Scientist: The target is an Hpt domain-containing protein from Desulfovibrionaceae: MKMDKIIEIIDGDLAPIIPRFMDNSKRELEAMLQALEAGEYETLSRLGHNTKGAGFGYGFMGMGEIGRTIEQSAKENDEQACRTAADELRHYLECVEVQYQK

The starting minibinder is: MAIVELDLEEVDLSPEMIEFLRELGEEYEEDGGYDGDEVTIEVEGKEYKALRPIFPVWYDPDDDEYYYNFAFIFLDENGEKRLLYVQIEAN

Folding the sequences together gives this model.
Amino acid sequence: MKMDKIIEIIDGDLAPIIPRFMDNSKRELEAMLQALEAGEYETLSRLGHNTKGAGFGYGFMGMGEIGRTIEQSAKENDEQACRTAADELRHYLECVEVQYQK
Amino acid sequence: MAIVELDLEEVDLSPEMIEFLRELGEEYEEDGGYDGDEVTIEVEGKEYKALRPIFPVWYDPDDDEYYYNFAFIFLDENGEKRLLYVQIEAN
């Protein structure tokens, strides 16, 4: 049975480093939550910006969009929007499945 | 501290190449992280054109440090695709 899956199509030449990229992305989420808890919105915006670039650059399009939302919400000091987007990133990282394309 | 791996095996880059990459990462971070152009890299004493550099930047809370991460795909002297991964401290 299929739940609502998040499927990303990734360049197969990148396959050797994708596990490391995913581990780094999970650590970025932890850093975001620490910044949010500390009220450090400039730092959170930078982390969102970097997640946006990493997501779109590697082909994790959903990650890129969530990163964009975090960056924008943090620039507005919108705690609830940031928290909602961070929770969305957590869900994304838990559920995303990678398929490789040549 | 730097991580430099060719197809996941540790290799070295010259200090000059490392500094070039640090400057490249800084430029991309300031410019909003748009796609990089083709670059020339030196690996094991030979120069190659990288086909698609990818530049994620991330923060390591254990180190309190930002890192530039590069994934370079290039053709070696035998025409085989290789992956050079570089992780270096930002600034």
């Amino acid at each position: 049975m299929k739940m609502d899956k998040i499927i990303e199509i990734i360049d197969g030449d990148l396959a050797p480093i994708i596990p490391r990229f995913m581990d780094n992305s999970k650590r970025e989420l932890e850093a975001m939550l620490q910044a949010l808890e500390a009220g450090e919105y400039e730092t959170l915006s930078r982390l969102g910006h970097n997640t946006k670039g990493a997501g779109f650059g590697y082909g994790f399009m959903g990650m890129g969009e969530i990163g964009r939302t975090i960056e924008q919400s943090a620039k507005e000091n919108d705690e609830q929007a940031c928290r909602t987007a961070a929770d969305e990133l957590r869900h994304y990282l838990e559920c995303v499945e990678v398929q490789y394309q040549k | 501290m730097a991580i430099v791996e060719l197809d996941l095996e540790e290799v070295d880059l010259s200090p000059e190449m490392i500094e070039f990459l640090r400057e490249l990462g800084e430029e991309y971070e300031e410019d909003g992280g748009y796609d990089g152009d083709e670059v020339t890299i030196e690996v094991e004493g030979k120069e190659y054109k990288a086909l698609r550099p990818i530049f994620p930047v991330w923060y390591d809370p254990d180190d309190d440090e930002y890192y530039y991460n590069f994934a370079f795909i290039f053709l070696d002297e035998n025409g085989e695709k290789r992956l050079l991964y570089v992780q270096i401290e930002a600034n």

All structures and binding effects here are computed estimates, untested by experiment.

How does binding shift, if at all, with the binder swap D62E?

Colleague: It is predicted to shift upward, making this the current lead. Neither acidic residue holds a lasting target contact from this loop position. Elsewhere, binder Y34 now meets target F56 and binder P61 meets target R27, so the benefit may be indirect.

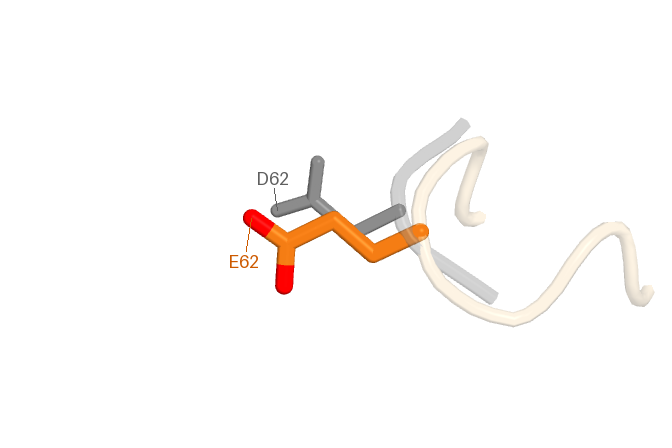
D62E, with the old side chain gray and the new one orange; target residues, otherwise blue, are too distant to appear. In every panel, a dashed line is a polar contact in that particular model; some don't hold up in repeat predictions, and the text doesn't count them.

Scientist: Is V57I+W58F predicted to bind more strongly?

Colleague: No, it appears comparable, so the current lead stays. On binder strand 4, isoleucine rests against target N50 as valine does. Phenylalanine keeps tryptophan's contacts with target F21, N24, E28 and A54 but loses S25, suggesting that a smaller ring covers much the same patch.

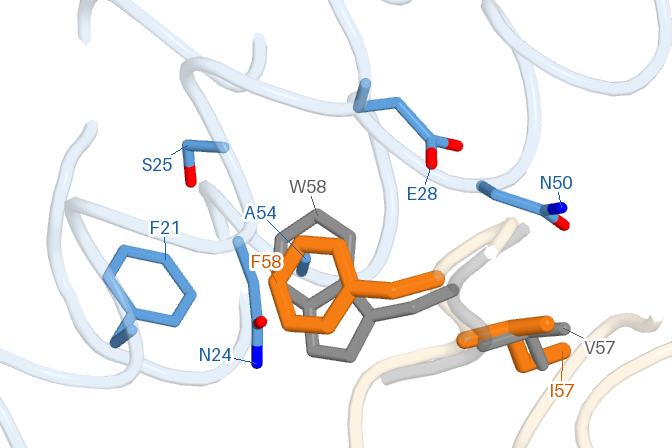
V57I+W58F beside target F21, N24, S25, E28, N50 and A54.

Scientist: Is binding impaired by Y59H+P61D+I73R?

Colleague: Yes, severely, in the prediction. Binder H59 keeps the backbone hydrogen bond to target E28 and the contact with L47, but loses A31. Binder D61 only grazes target R27, where proline sits snugly. Binder R73 adds a salt bridge to target D11, which apparently cannot make up for the other changes.

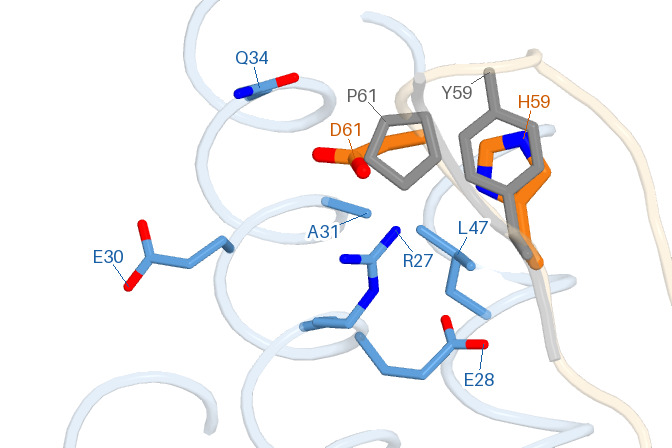
Y59H+P61D with target R27, E28, A31, Q34 and L47.

Scientist: Is E29D+L83F predicted to improve on the current lead?

Colleague: No, it is a large step backward. On binder helix 1, D29 retains the salt bridge to target R46 but loses the backbone hydrogen bond to H49. On strand 6, binder L83 lies against target P16 and I17, whereas phenylalanine keeps only P16. Either swap could be responsible.

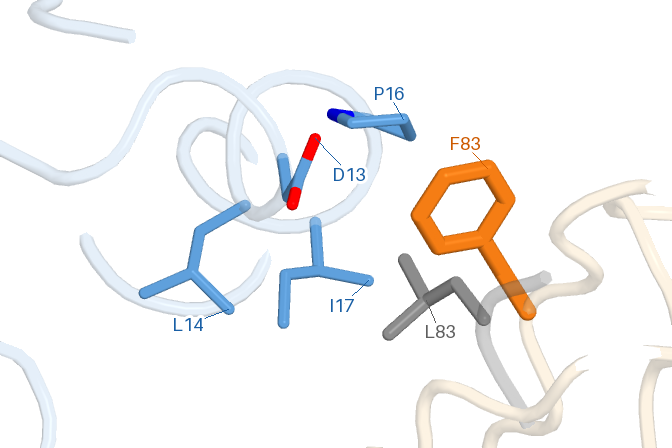
L83F near target D13, L14, P16 and I17.

Scientist: Does Y34Q+P56Q+Y85W make the binder less effective?

Colleague: No, it is modelled as more effective, and all three swaps join the current lead. Binder Q56 keeps target A54, trades Y58 for F21, and hydrogen-bonds to N24 and S25, which proline's side chain cannot do. Binder Q34 gives up target G53 and F56, while W85 covers target I17 and R20 as tyrosine does. Binder W58 also moves toward target R27, and binder D60 forms a salt bridge with that arginine. No single swap can take the credit.

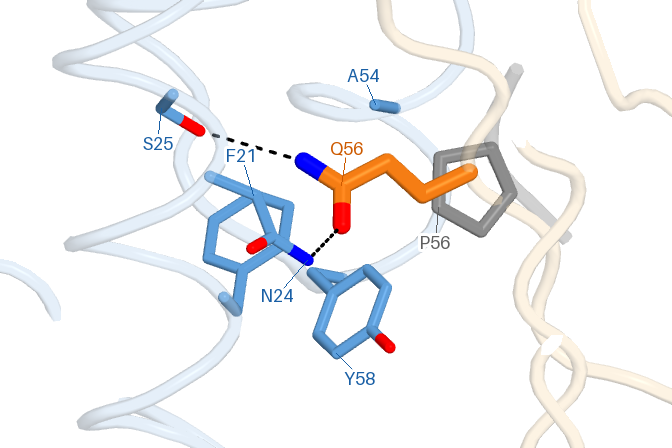
P56Q among target F21, N24, S25, A54 and Y58.

Scientist: Which way, if any, does L8F+E30R+D60K shift binding?

Colleague: Sharply downward, by prediction. Binder F8 loses leucine's contact with target P16, and binder R30 finds no stable partner. Binder K60 forfeits the salt bridge to target R27 and puts a positive charge near another, a plausible part of the cost.

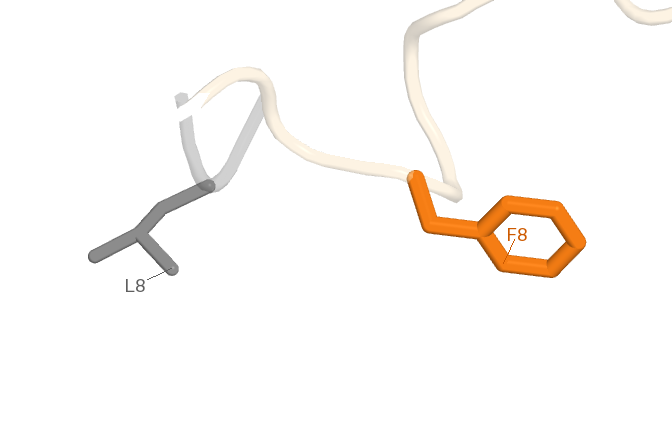
L8F, with the old binder superimposed on the new pose and no target residue near enough to draw.

Scientist: Is D31N+N69Q+K81Y expected to bind more strongly?

Colleague: No, it appears to bind far more weakly. Binder position 31 stays unengaged, and Q69 preserves the hydrogen bond to target N24. Binder Y81 still touches target D13, but a neutral ring cannot replace lysine's salt bridge. That loss is a likely contributor, though this trial does not isolate it.

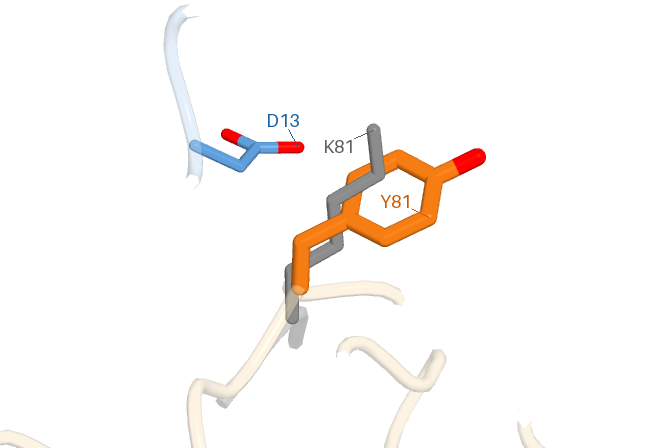
K81Y next to target D13.

Scientist: Is binding impaired by W85D?

Colleague: No, predicted binding is preserved, and the current lead keeps W85. Tryptophan lies across target I17 and R20, while aspartate still touches I17 and forms a salt bridge with R20. Charge pairing seems to compensate for the lost ring surface.

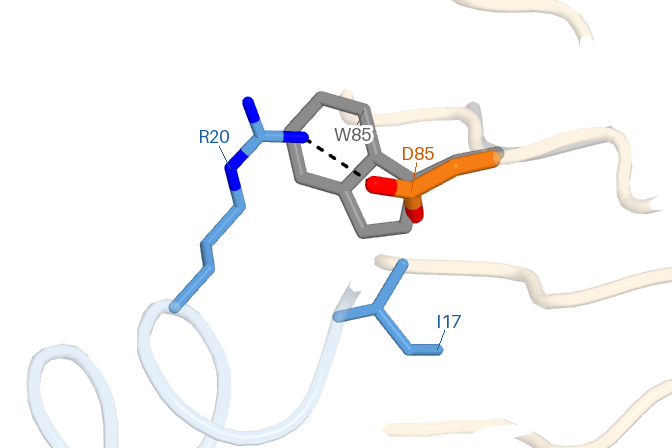
W85D with target I17 and R20.

Scientist: Would L8G+V57E+Y66T be an improvement on the current lead?

Colleague: No, it is a predicted step backward. Binder G8 has no side chain to reach target P16, and T66 only skims target R46, where tyrosine contacts both R46 and L47. Binder E57 still meets target N50. Shrinking two side chains probably leaves less surface buried.

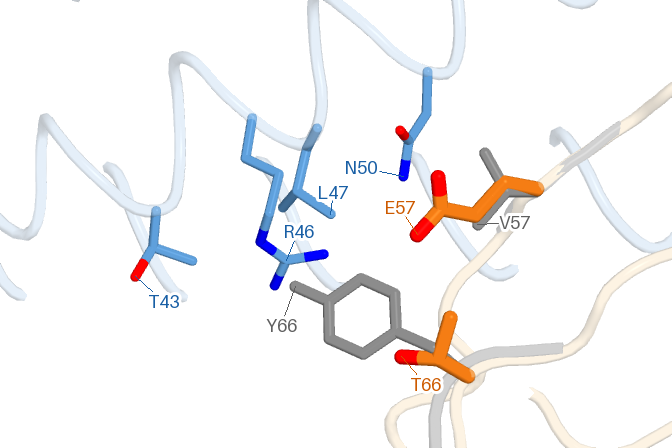
V57E+Y66T near target T43, R46, L47 and N50.

Scientist: Does E29M+W58F+I73W render the binder less effective?

Colleague: Yes, much less effective in the model. Uncharged binder M29 loses both the salt bridge to target R46 and the backbone hydrogen bond to H49. Binder F58 drops target R27, and W73 stays against target D13, while binder L83 slips off target P16. Since W58F is tolerated in an earlier design, I suspect the other two swaps more.

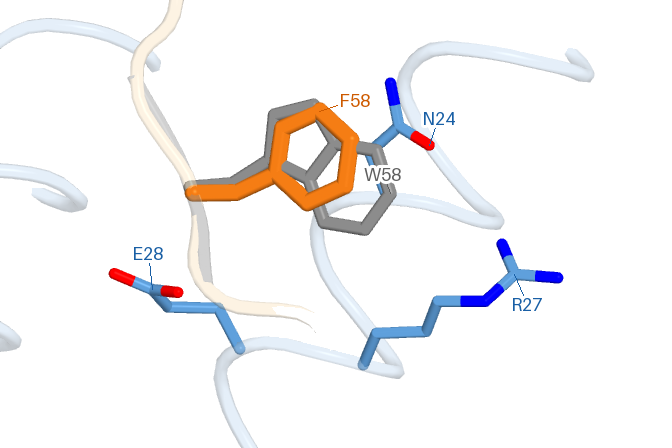
W58F beside target N24, R27 and E28.

Scientist: How does binding shift, if at all, with P61E+L83F?

Colleague: The prediction shifts steeply downward. Binder E61 loses proline's contact with target A31, and neighboring D60 loses its salt bridge to target R27. Binder F83 leaves target P16 and lies against D13, L14 and I17, so touching more residues need not mean a better fit.

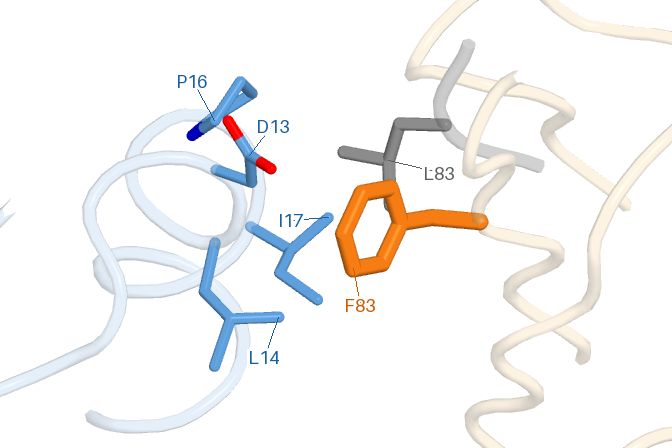
L83F with target D13, L14, P16 and I17.

Scientist: Is V57I alone predicted to bind more strongly?

Colleague: No, it appears comparable, and valine stays. Both branched side chains rest on target N50, and the extra carbon finds no new partner.

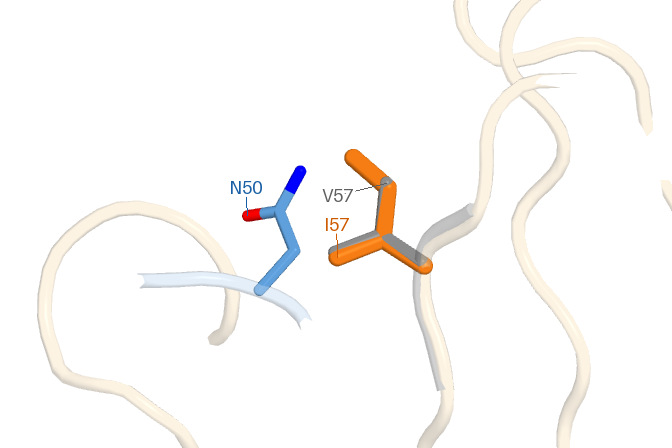
V57I against target N50.

Scientist: Does F55W+L83D impair binding?

Colleague: Yes, the predicted impairment is large. Binder W55 gains contacts with target N50 and A54 and a backbone hydrogen bond to Y58. However, binder D83 loses target P16 and brings a charge to nonpolar I17. The whole binder repositions, separating its E5 from target R20 and its L8 from target P16. Those losses may outweigh the local gains.

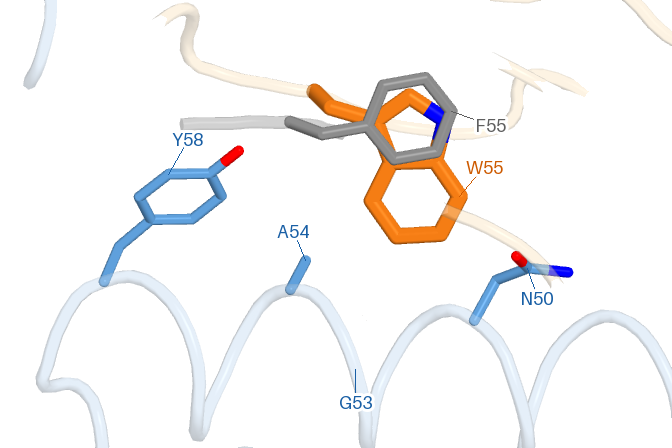
F55W near target N50, G53, A54 and Y58.

Scientist: Is F55K+V57Y+D60Q expected to improve on the current lead?

Colleague: No, it is a long step backward. Binder K55 only brushes target A54, and Y57 reaches nothing beyond target N50 despite its bulk. Binder Q60 touches target R27 without aspartate's salt bridge. As with D60K, the missing negative charge may matter, but the accompanying swaps cloud the cause.

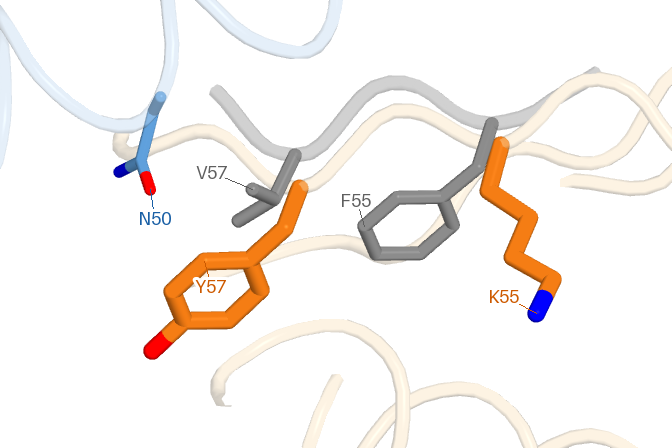
F55K+V57Y with target N50.

Scientist: Does L83V make the binder less effective?

Colleague: Yes, it is computed to be far less effective. Leucine nestles against target P16 and I17, while the shorter valine hardly reaches them. This trial isolates the position, and it suggests that being hydrophobic is not enough without leucine's length and shape.

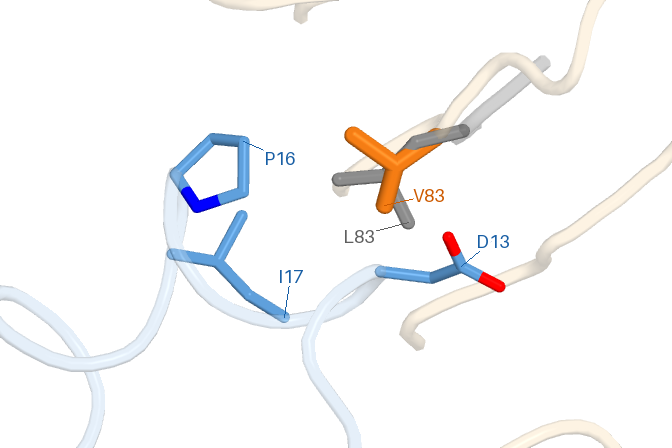
L83V beside target D13, P16 and I17.

Scientist: Does binding shift with G32H+Q56I+L83Y?

Colleague: It shifts far downward in the prediction. Binder H32 gains contact and a hydrogen bond with target H49. But binder I56 keeps only target F21, losing A54 and the hydrogen bonds to N24 and S25, and binder Y83 loses target I17. Like phenylalanine, tyrosine seems unable to sit as leucine does, though the blame may be shared.

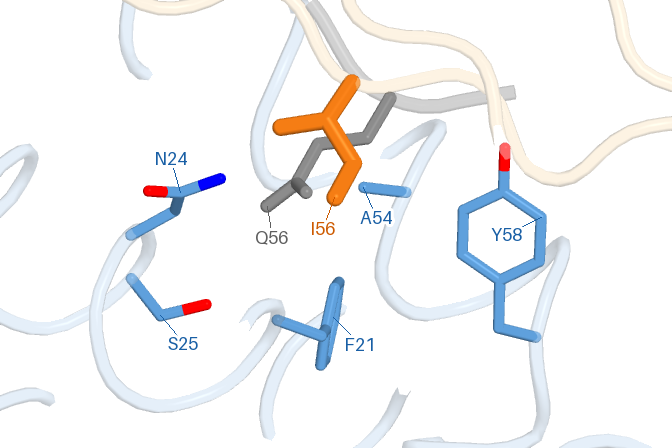
Q56I among target F21, N24, S25, A54 and Y58.

Scientist: Is E5Y+Y66D+W85Q predicted to bind more strongly?

Colleague: No, it appears much weaker. Binder Y5 loses the salt bridge to target R20, and binder Q85 also lets go of that arginine. Binder D66 gains a salt bridge to target R46 but gives up L47. The new charge pair apparently cannot offset those losses.

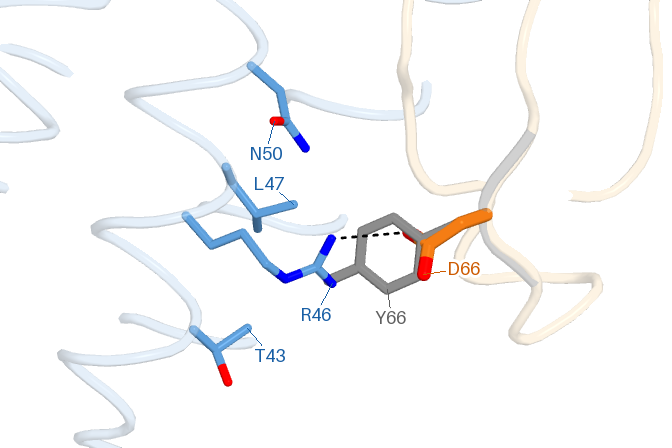
Y66D near target T43, R46, L47 and N50.

Scientist: Is binding impaired by I3V+G32L?

Colleague: Not at all; it is predicted to be enhanced, and both swaps enter the current lead. Binder loop residue L32 leans on target H49, which glycine scarcely reaches. Binder Y59 gains contact with target E28 and L47, although binder Q56 loses its hydrogen bonds to target N24 and S25. Binder position 3 has no lasting contact either way, so leucine is the likelier cause, though it is not tried alone.

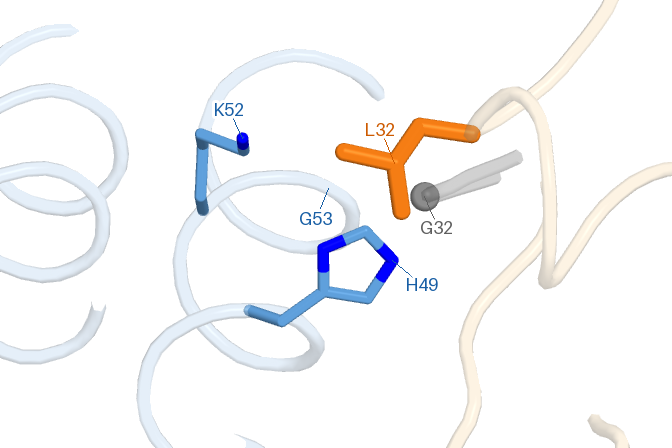
G32L with target H49, K52 and G53.

Scientist: Which design is best overall?

Colleague: The one carrying I3V+G32L+Y34Q+P56Q+D62E+Y85W. It is predicted to bind far better than the start, with a confidently modelled interface: MAVVELDLEEVDLSPEMIEFLRELGEEYEEDLGQDGDEVTIEVEGKEYKALRPIFQVWYDPEDDEYYYNFAFIFLDENGEKRLLWVQIEAN

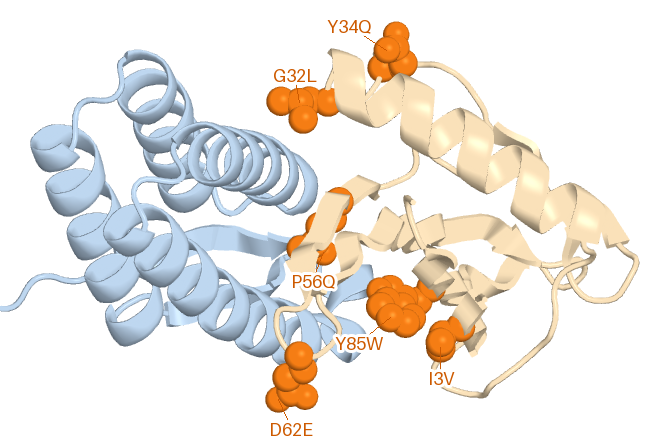
The final complex, with the target pale blue, the binder pale orange and side chains that differ from the start as orange spheres.

Scientist: What does this target want from a binder?

Colleague: The predictions most clearly favor leucine at binder position 83, against target P16 and I17. Every design with a shorter, aromatic or charged residue there fares far worse.

They also favor complementary charges, though that evidence comes from combined swaps: binder E5 with target R20, E29 with target R46, D60 with target R27, and K81 with target D13. Binder E62 helps as a lone swap and pairs with target R27 in the final model.

Along binder strand 4, the favored design sets I54 against target L14, G57 and Y58, Q56 against target F21 and A54, and aromatic rings at 58 and 59 around target E28. The hydrogen bonds of Q56 appear dispensable. Further surface is covered by binder L8 on target P16, L32 on target H49, P61 on target R27 and A31, and Y66 on target R46 and L47.

There is some freedom: binder position 57 accepts valine or isoleucine, and 85 accepts tryptophan or aspartate. Otherwise, the predictions argue against neutralizing or reversing the paired charges, trimming side chains that cover nonpolar patches, or gaining one new contact at the cost of several established ones.